Designing a minibinder against a bacterial DUF4287 protein

Our target is a bacterial DUF4287 domain-containing protein, with this sequence: MSFQAYLDNIQTKTGKTPTQFRSLAAGKGYADAKGLKPGIKAGEIIAWLKQDFDLGHGHAMAIVALLKGSKKEGDK

We start from this 82-residue minibinder: GLSAADREDLQLLRRLNIPDLRWMRRAMIAIIRDEGPGMSPATRREHKRFFRRLIRPAWRARVAANGVPDAGDQALEAVVDQ

Predicted complex (target, then binder):
Amino acid sequence: MSFQAYLDNIQTKTGKTPTQFRSLAAGKGYADAKGLKPGIKAGEIIAWLKQDFDLGHGHAMAIVALLKGSKKEGDK
Amino acid sequence: GLSAADREDLQLLRRLNIPDLRWMRRAMIAIIRDEGPGMSPATRREHKRFFRRLIRPAWRARVAANGVPDAGDQALEAVVDQ
């Protein structure tokens, strides 16, 4: 399953776009345009995504990759 | 830096060349590299469980289809379980 397919499934499940997740994470102090904020761990973000959006671990990891900037919309 | 166990995990993940899992492999490598020394035991356990449930079955299916024995399958399981 490609990265974009994970993002599509996340949007279907949560009603949130990748851009909306970037904005939500920025509002939480987790990330910005440079990546994750200093001291922020992927585990914290994963817990937040599971708790607030009922995402599975793989879907949460996809959002972490998006927030870190290692993957983006349209990526395989 | 990284512990010897983290370096072994990274080496095994880098050898996984499964097209449909390539982005997940890269994501796991990045997390292990960035957080290895500071990763909580609970978080590490969740990553290992997910790797075993998702990556290992796809890896085994790919090896079986290619007819090439994968001596690293047990080694990969042992690394994930440590």

Every structure and outcome here is a prediction from a structural model, plausible but not confirmed by measurement.

We begin with I31W+L54Y, which is predicted to weaken binding relative to the starting design, our first template. I31, on the binder's second helix, rests against target A42 and M61, while L54 makes no steady contact. The variant cannot be placed reliably on the target; perhaps tryptophan is too bulky for that spot.

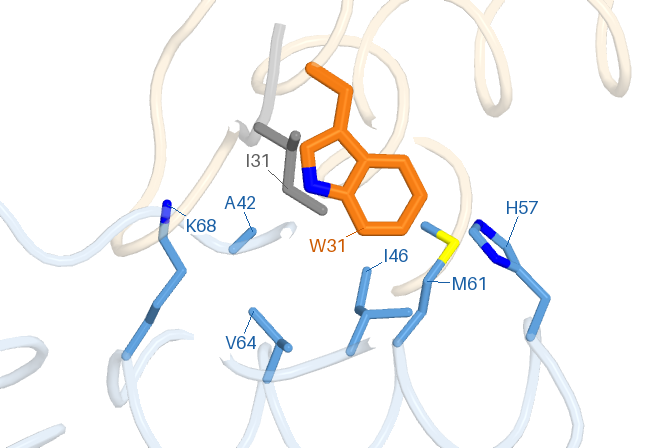
I31W is overlaid on the template's pose near target A42 and M61, with the old side chain gray, the new one orange and target residues blue. Only one of the repeated predictions is pictured each time, with dashes for its possible hydrogen bonds; the text follows the consensus of the predictions, so the two can differ.

E46N+F50I, compared with the template, is predicted to reduce affinity. On the binder's third helix, E46 forms a salt bridge with target K50, and F50 lies against target H57 and G58. No dependable pose emerges, but losing the charge, the ring or both could explain the result.

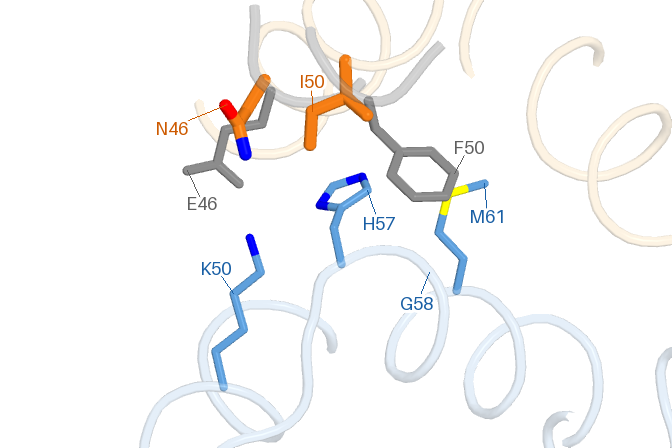
E46N+F50I is laid onto the template's pose beside target K50, H57 and G58.

The computed verdict on M24F+M28W+G72E+D73E is reduced binding. Both methionines touch target M61, and M24 also meets target Y6 and G58; the two fourth-helix positions have no steady partners. The new arrangement is uncertain, though rigid rings may fit less easily than flexible methionines.

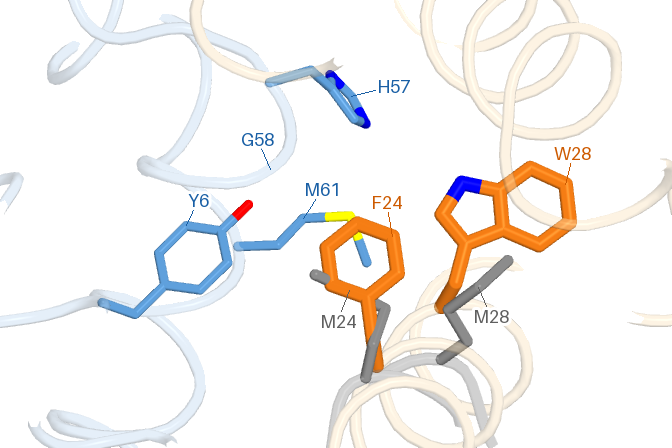
M24F+M28W appears with target Y6, H57, G58 and M61.

The D20G+E46K variant looks, in prediction, like a worse binder than the template. D20 shares a backbone hydrogen bond with target M1, and glycine may loosen the start of the second helix. Lysine at 46 would face the like charge of target K50. Without a reliable pose, both explanations remain inferences.

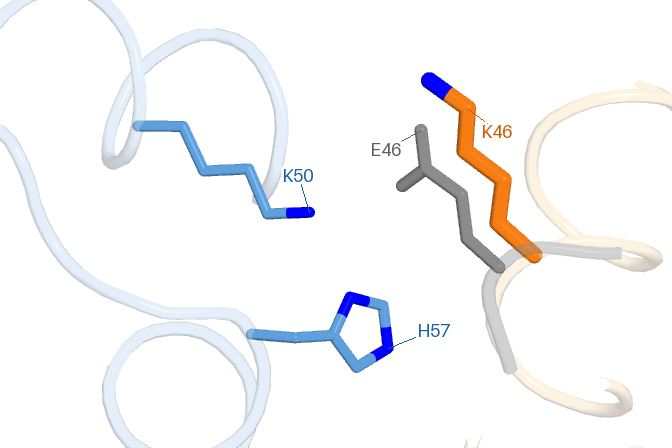
E46K is overlaid on the template's pose near target K50 and H57.

Predicted binding under A5L+E8D+L12V+H47Y is greatly improved. The pose shifts, and three first-helix positions that had no steady contact join in: L5 meets target D54, D8 forms a salt bridge with target K13, and V12 touches target M1 and Y6. On the third helix, Y47 trades a hydrogen bond to target H57 for packing against target I46 and H57.

Notice also the unchanged binder D9, which now hydrogen bonds to the backbone of target H57 and G58, while binder D20 and W23 lose their bonds to target M1. Recruiting the first helix probably matters, though we cannot credit any single change. This becomes the template.

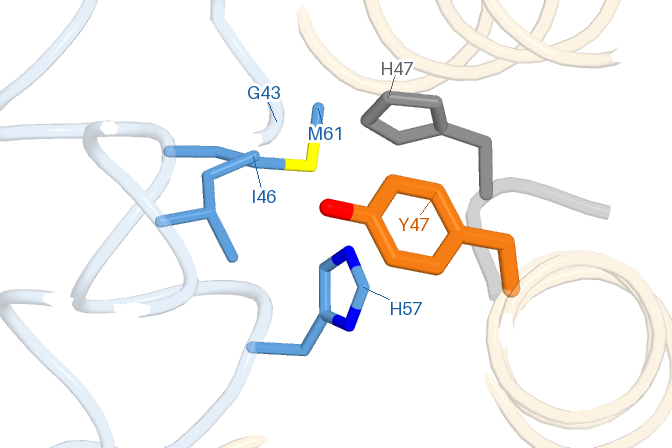
H47Y is shown among target G43, I46, H57 and M61.

W23M+A27L improves predicted binding. On the second helix, M23 keeps tryptophan's contacts with target A65 and K71 and adds target F3. Where A27 only grazed target M61, leucine reaches target M61, A65 and K68, and binder M24 gains target A62. The pair seems to fill this largely nonpolar surface better, and we carry both changes forward.

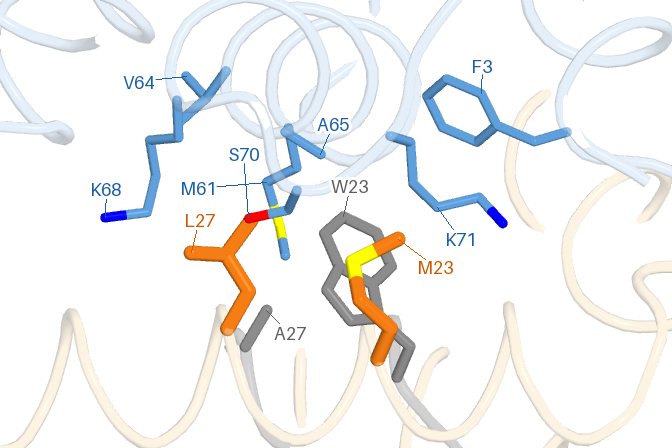
W23M+A27L faces target F3, M61, A65, K68 and K71.

L13V+E35K+E46K+Y47F, compared with the template, is predicted to reduce affinity sharply. Positions 13 and 47 keep much the same contacts. But K35, on the second helix, loses glutamate's packing and its hydrogen bonds to the backbone of target A42 and G43, and K46 loses the salt bridge to target K50. The charge reversals are the likelier cause.

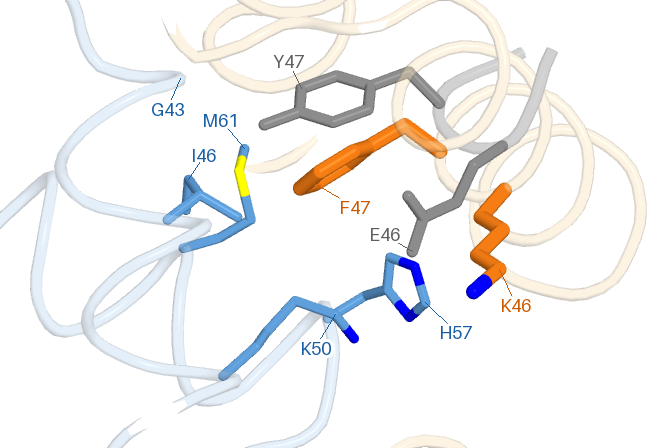
E46K+Y47F is shown with target I46, K50 and H57.

The modelled verdict on R15G+D20Q is much reduced binding. Binder R15 holds target M1 through packing and a backbone hydrogen bond, whereas glycine hardly reaches it, and binder N17 loses its bonds there too. Q20 touches target S2 and F3 but lacks aspartate's hydrogen bond to the F3 backbone and salt bridge to target K71. The grip on the target's amino terminus appears to loosen.

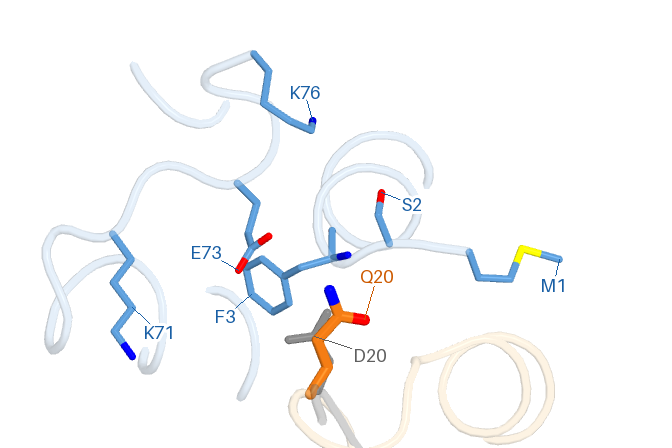
D20Q sits near target M1, S2, F3 and K71.

The R15Y+N17W+M24S variant looks like a far worse binder than the template in the model, and has no trustworthy pose. Large rings replace two residues that hydrogen bond to target M1, one of them in the loop after the first helix. Serine is also probably too small to cover target Y6, M61 and A62 as M24 does.

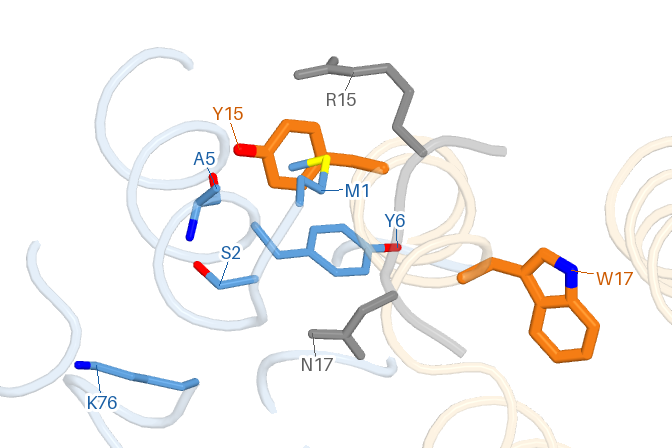
R15Y+N17W is laid onto the template's pose near target M1, S2 and Y6.

Expected binding under L5Y+D8N+L13W is severely impaired. Y5 loses leucine's contact with target G56, and neutral N8 loses the salt bridge to target K13. W13 does reach target G58 and M61, where leucine only brushed target Y6, but binder M24 comes away from that tyrosine. The new packing apparently fails to repay the losses.

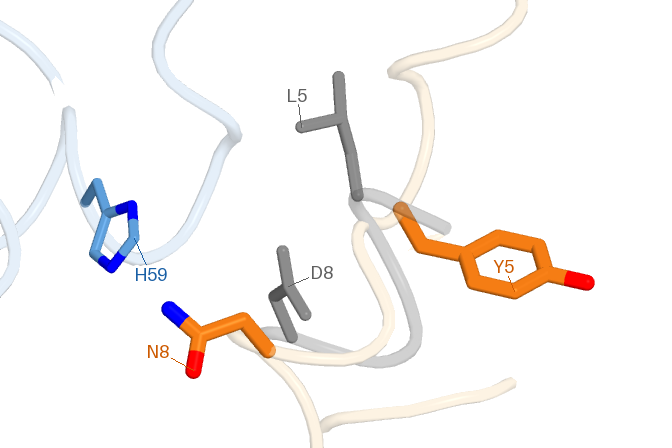
L5Y+D8N is shown with target H59, the old binder laid onto the new pose.

D20T+M24W is predicted to weaken binding greatly. W24 keeps methionine's partners and adds target F3. T20, however, exchanges aspartate's contacts with target F3 and K71 for a hydrogen bond to the backbone of target K76, and binder L27 leaves target A65. The lost salt bridge or crowding by tryptophan could be responsible.

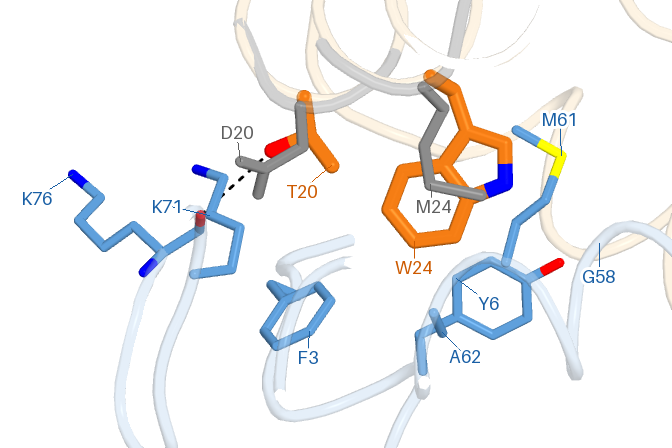
D20T+M24W appears with target F3, Y6, M61, K71 and K76.

D9Q+M24F+Y47L, set against the template, is predicted to cut affinity steeply. Binder D9 hydrogen bonds to the backbone of target H57, G58 and H59, at the start of a helix, where a short, negative side chain is well suited. Glutamine is longer and neutral. That may be the trouble, but two packing residues change as well, and the model cannot settle on a pose.

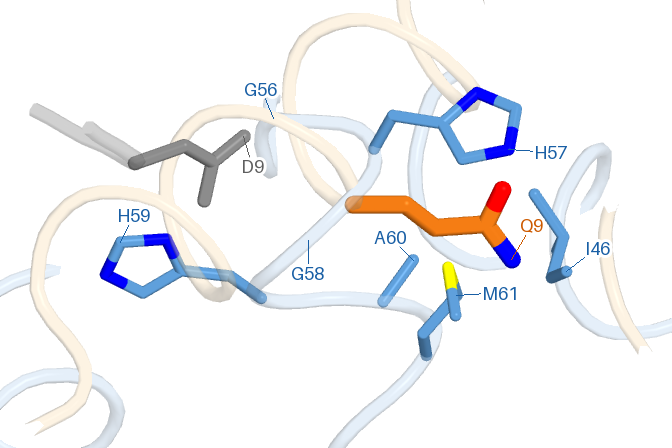
D9Q is overlaid on the template's pose beside target G56, H57, G58 and H59.

The predicted verdict on M23F+M24F+L27G+Y47G is greatly reduced binding. Contact with target F3 passes from binder position 23 to 24. The glycines give up leucine's packing against target M61, A65 and K68 and tyrosine's against target I46 and H57. They probably leave gaps, and may destabilize their helices.

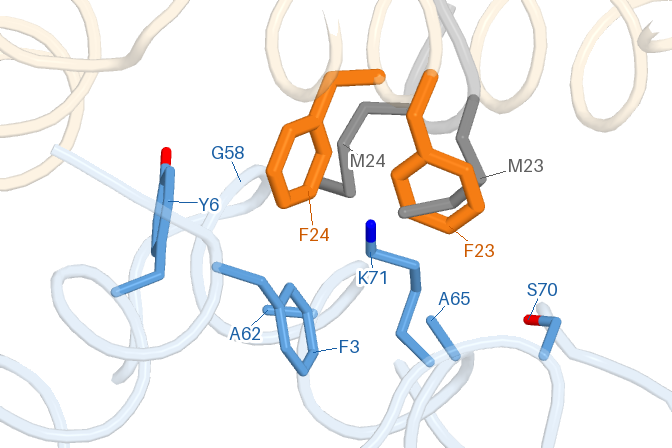
M23F+M24F is shown against target F3, Y6, A62, A65 and K71.

The M23F+M28E+Y47H variant looks, as modelled, like a better binder than the template. F23 keeps target A65 and K71 and swaps target F3 for S70. E28 still touches target M61 but now hydrogen bonds to target H57. The restored H47 bonds to that histidine too, while keeping tyrosine's packing partners. Some packing is gained elsewhere and some lost, so polar partners for target H57 are only a plausible explanation. We take this as the template.

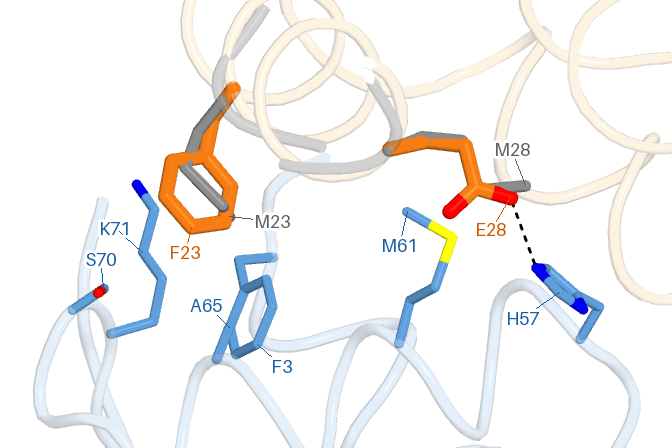
M23F+M28E faces target H57, M61, A65, S70 and K71.

Computed binding under D9H+R15D+E46Q+H47S is badly impaired. The pose shifts, and although D15 holds on to target M1, H9 loses aspartate's whole hydrogen-bond network. Q46 and S47 merely skim target K50 and H57, respectively. Several polar anchors disappear together, which likely accounts for the drop.

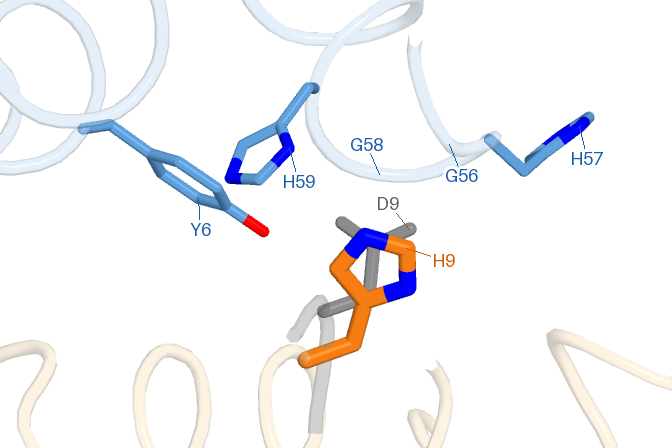
D9H is shown with target Y6, G56, H57, G58 and H59.

D9L+E35L is expected to weaken binding drastically, and yields no reliable placement. In the template, both acids hydrogen bond to backbone at the start of a target helix, D9 at H57 through H59 and E35 at A42 and G43. A leucine side chain cannot do that, and might bury those backbone groups without a partner.

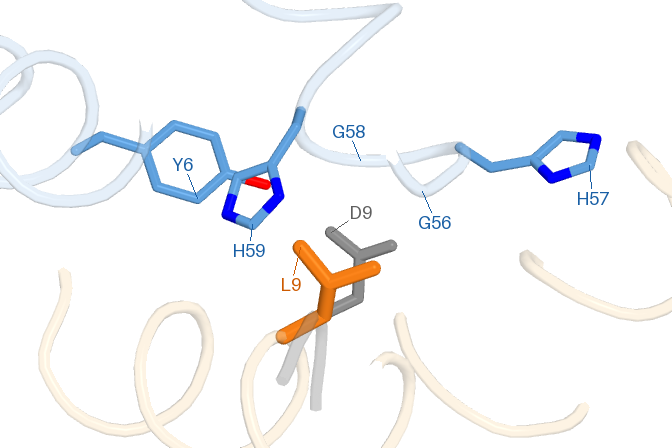
D9L appears beside target Y6 and G56 through H59.

D8E+V12H+E28F+V63I, compared with the template, is predicted to lower affinity greatly. E8 keeps the salt bridge to target K13, and position 63 still has no steady contact. H12 adds target N9 and H59 to valine's contact with target Y6, hydrogen bonding to H59, while binder D9 loses its bond to that side chain. F28 loses the bond to target H57. These disrupted bonds may outweigh the gains.

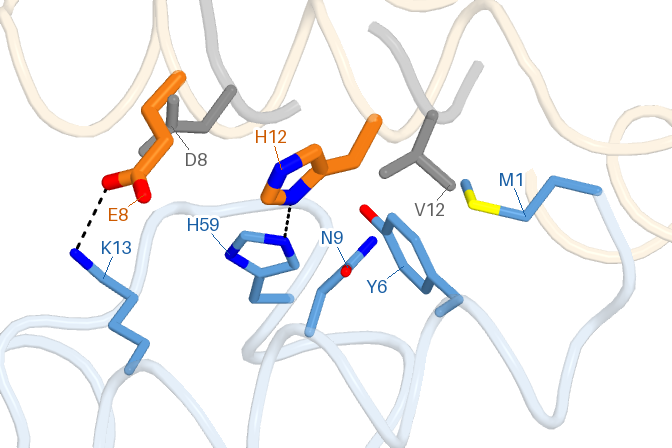
D8E+V12H is shown with target Y6, N9, K13 and H59.

The computed verdict on F23L+E28Y is much weaker binding. L23 keeps target S70 and K71 but no longer reaches target A65, and Y28 keeps target M61 without the hydrogen bond to target H57. Binder M24 also trades target Y6 for A62. Either change could be responsible.

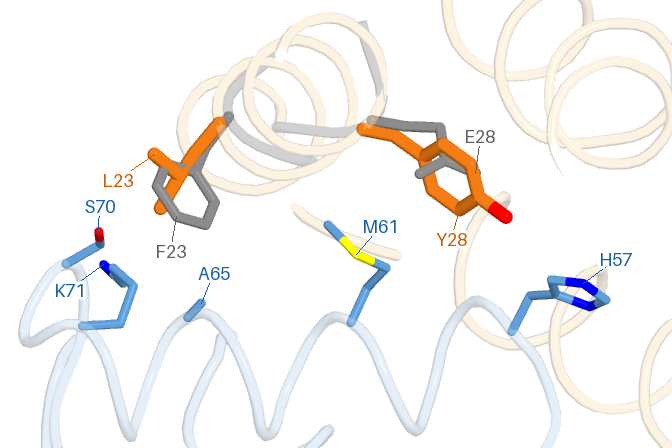
F23L+E28Y faces target H57, M61, A65, S70 and K71.

The L16R+L27F+E46D variant looks like a far worse binder than the template in prediction. Loop residue L16 lies against target M1 and S2, L27 touches target M61, and E46 pairs with target K50. Added charge, extra bulk or shorter reach might each hurt, but with no credible pose the contacts cannot tell us which.

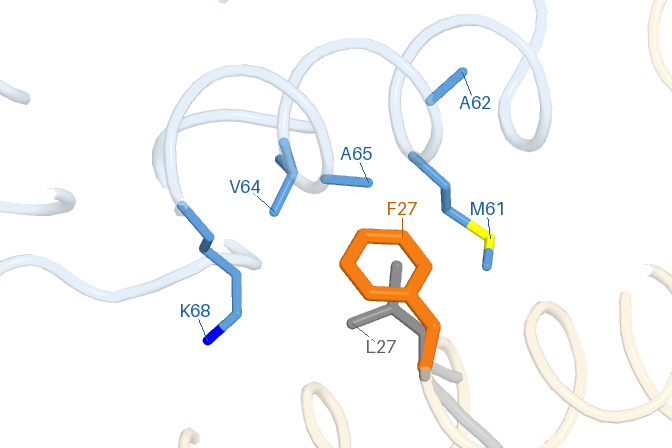
L27F is overlaid on the template's pose near target M61, A65 and K68.

The best design overall, predicted to bind far better than the start, carries A5L+E8D+L12V+W23F+A27L+M28E, with histidine back at position 47. Here is its sequence: GLSALDRDDLQVLRRLNIPDLRFMRRLEIAIIRDEGPGMSPATRREHKRFFRRLIRPAWRARVAANGVPDAGDQALEAVVDQ

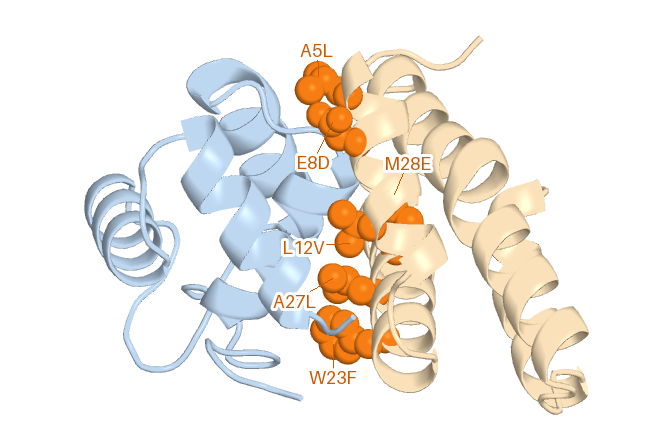
The final complex shows the target in pale blue and the binder in pale orange, with side chains that differ from the start as orange spheres.

So what does this target want? Because the changes come in groups, our preferences for single positions are inferences. The predictions favor well-placed acids on the binder: D9 and E35 for the backbone at the starts of two target helices, and D8, D20 and E46 opposite target K13, K71 and K50, respectively. Around target H57 they favor hydrogen-bonding partners, E28 and H47, with F50 packed alongside. Binder R15, L16 and N17 hold the target's amino terminus.

Between these anchors, the predictions favor moderately sized nonpolar side chains: L5 against target L55 and G56, V12 and M24 against target Y6, L27 against target M61, and I31 against target A42, with the F23 ring by target A65, S70 and K71. They argue against neutralizing or reversing the acids, shrinking positions 27 and 47 to glycine, and putting aromatic rings at 24, 27, 28 or 31.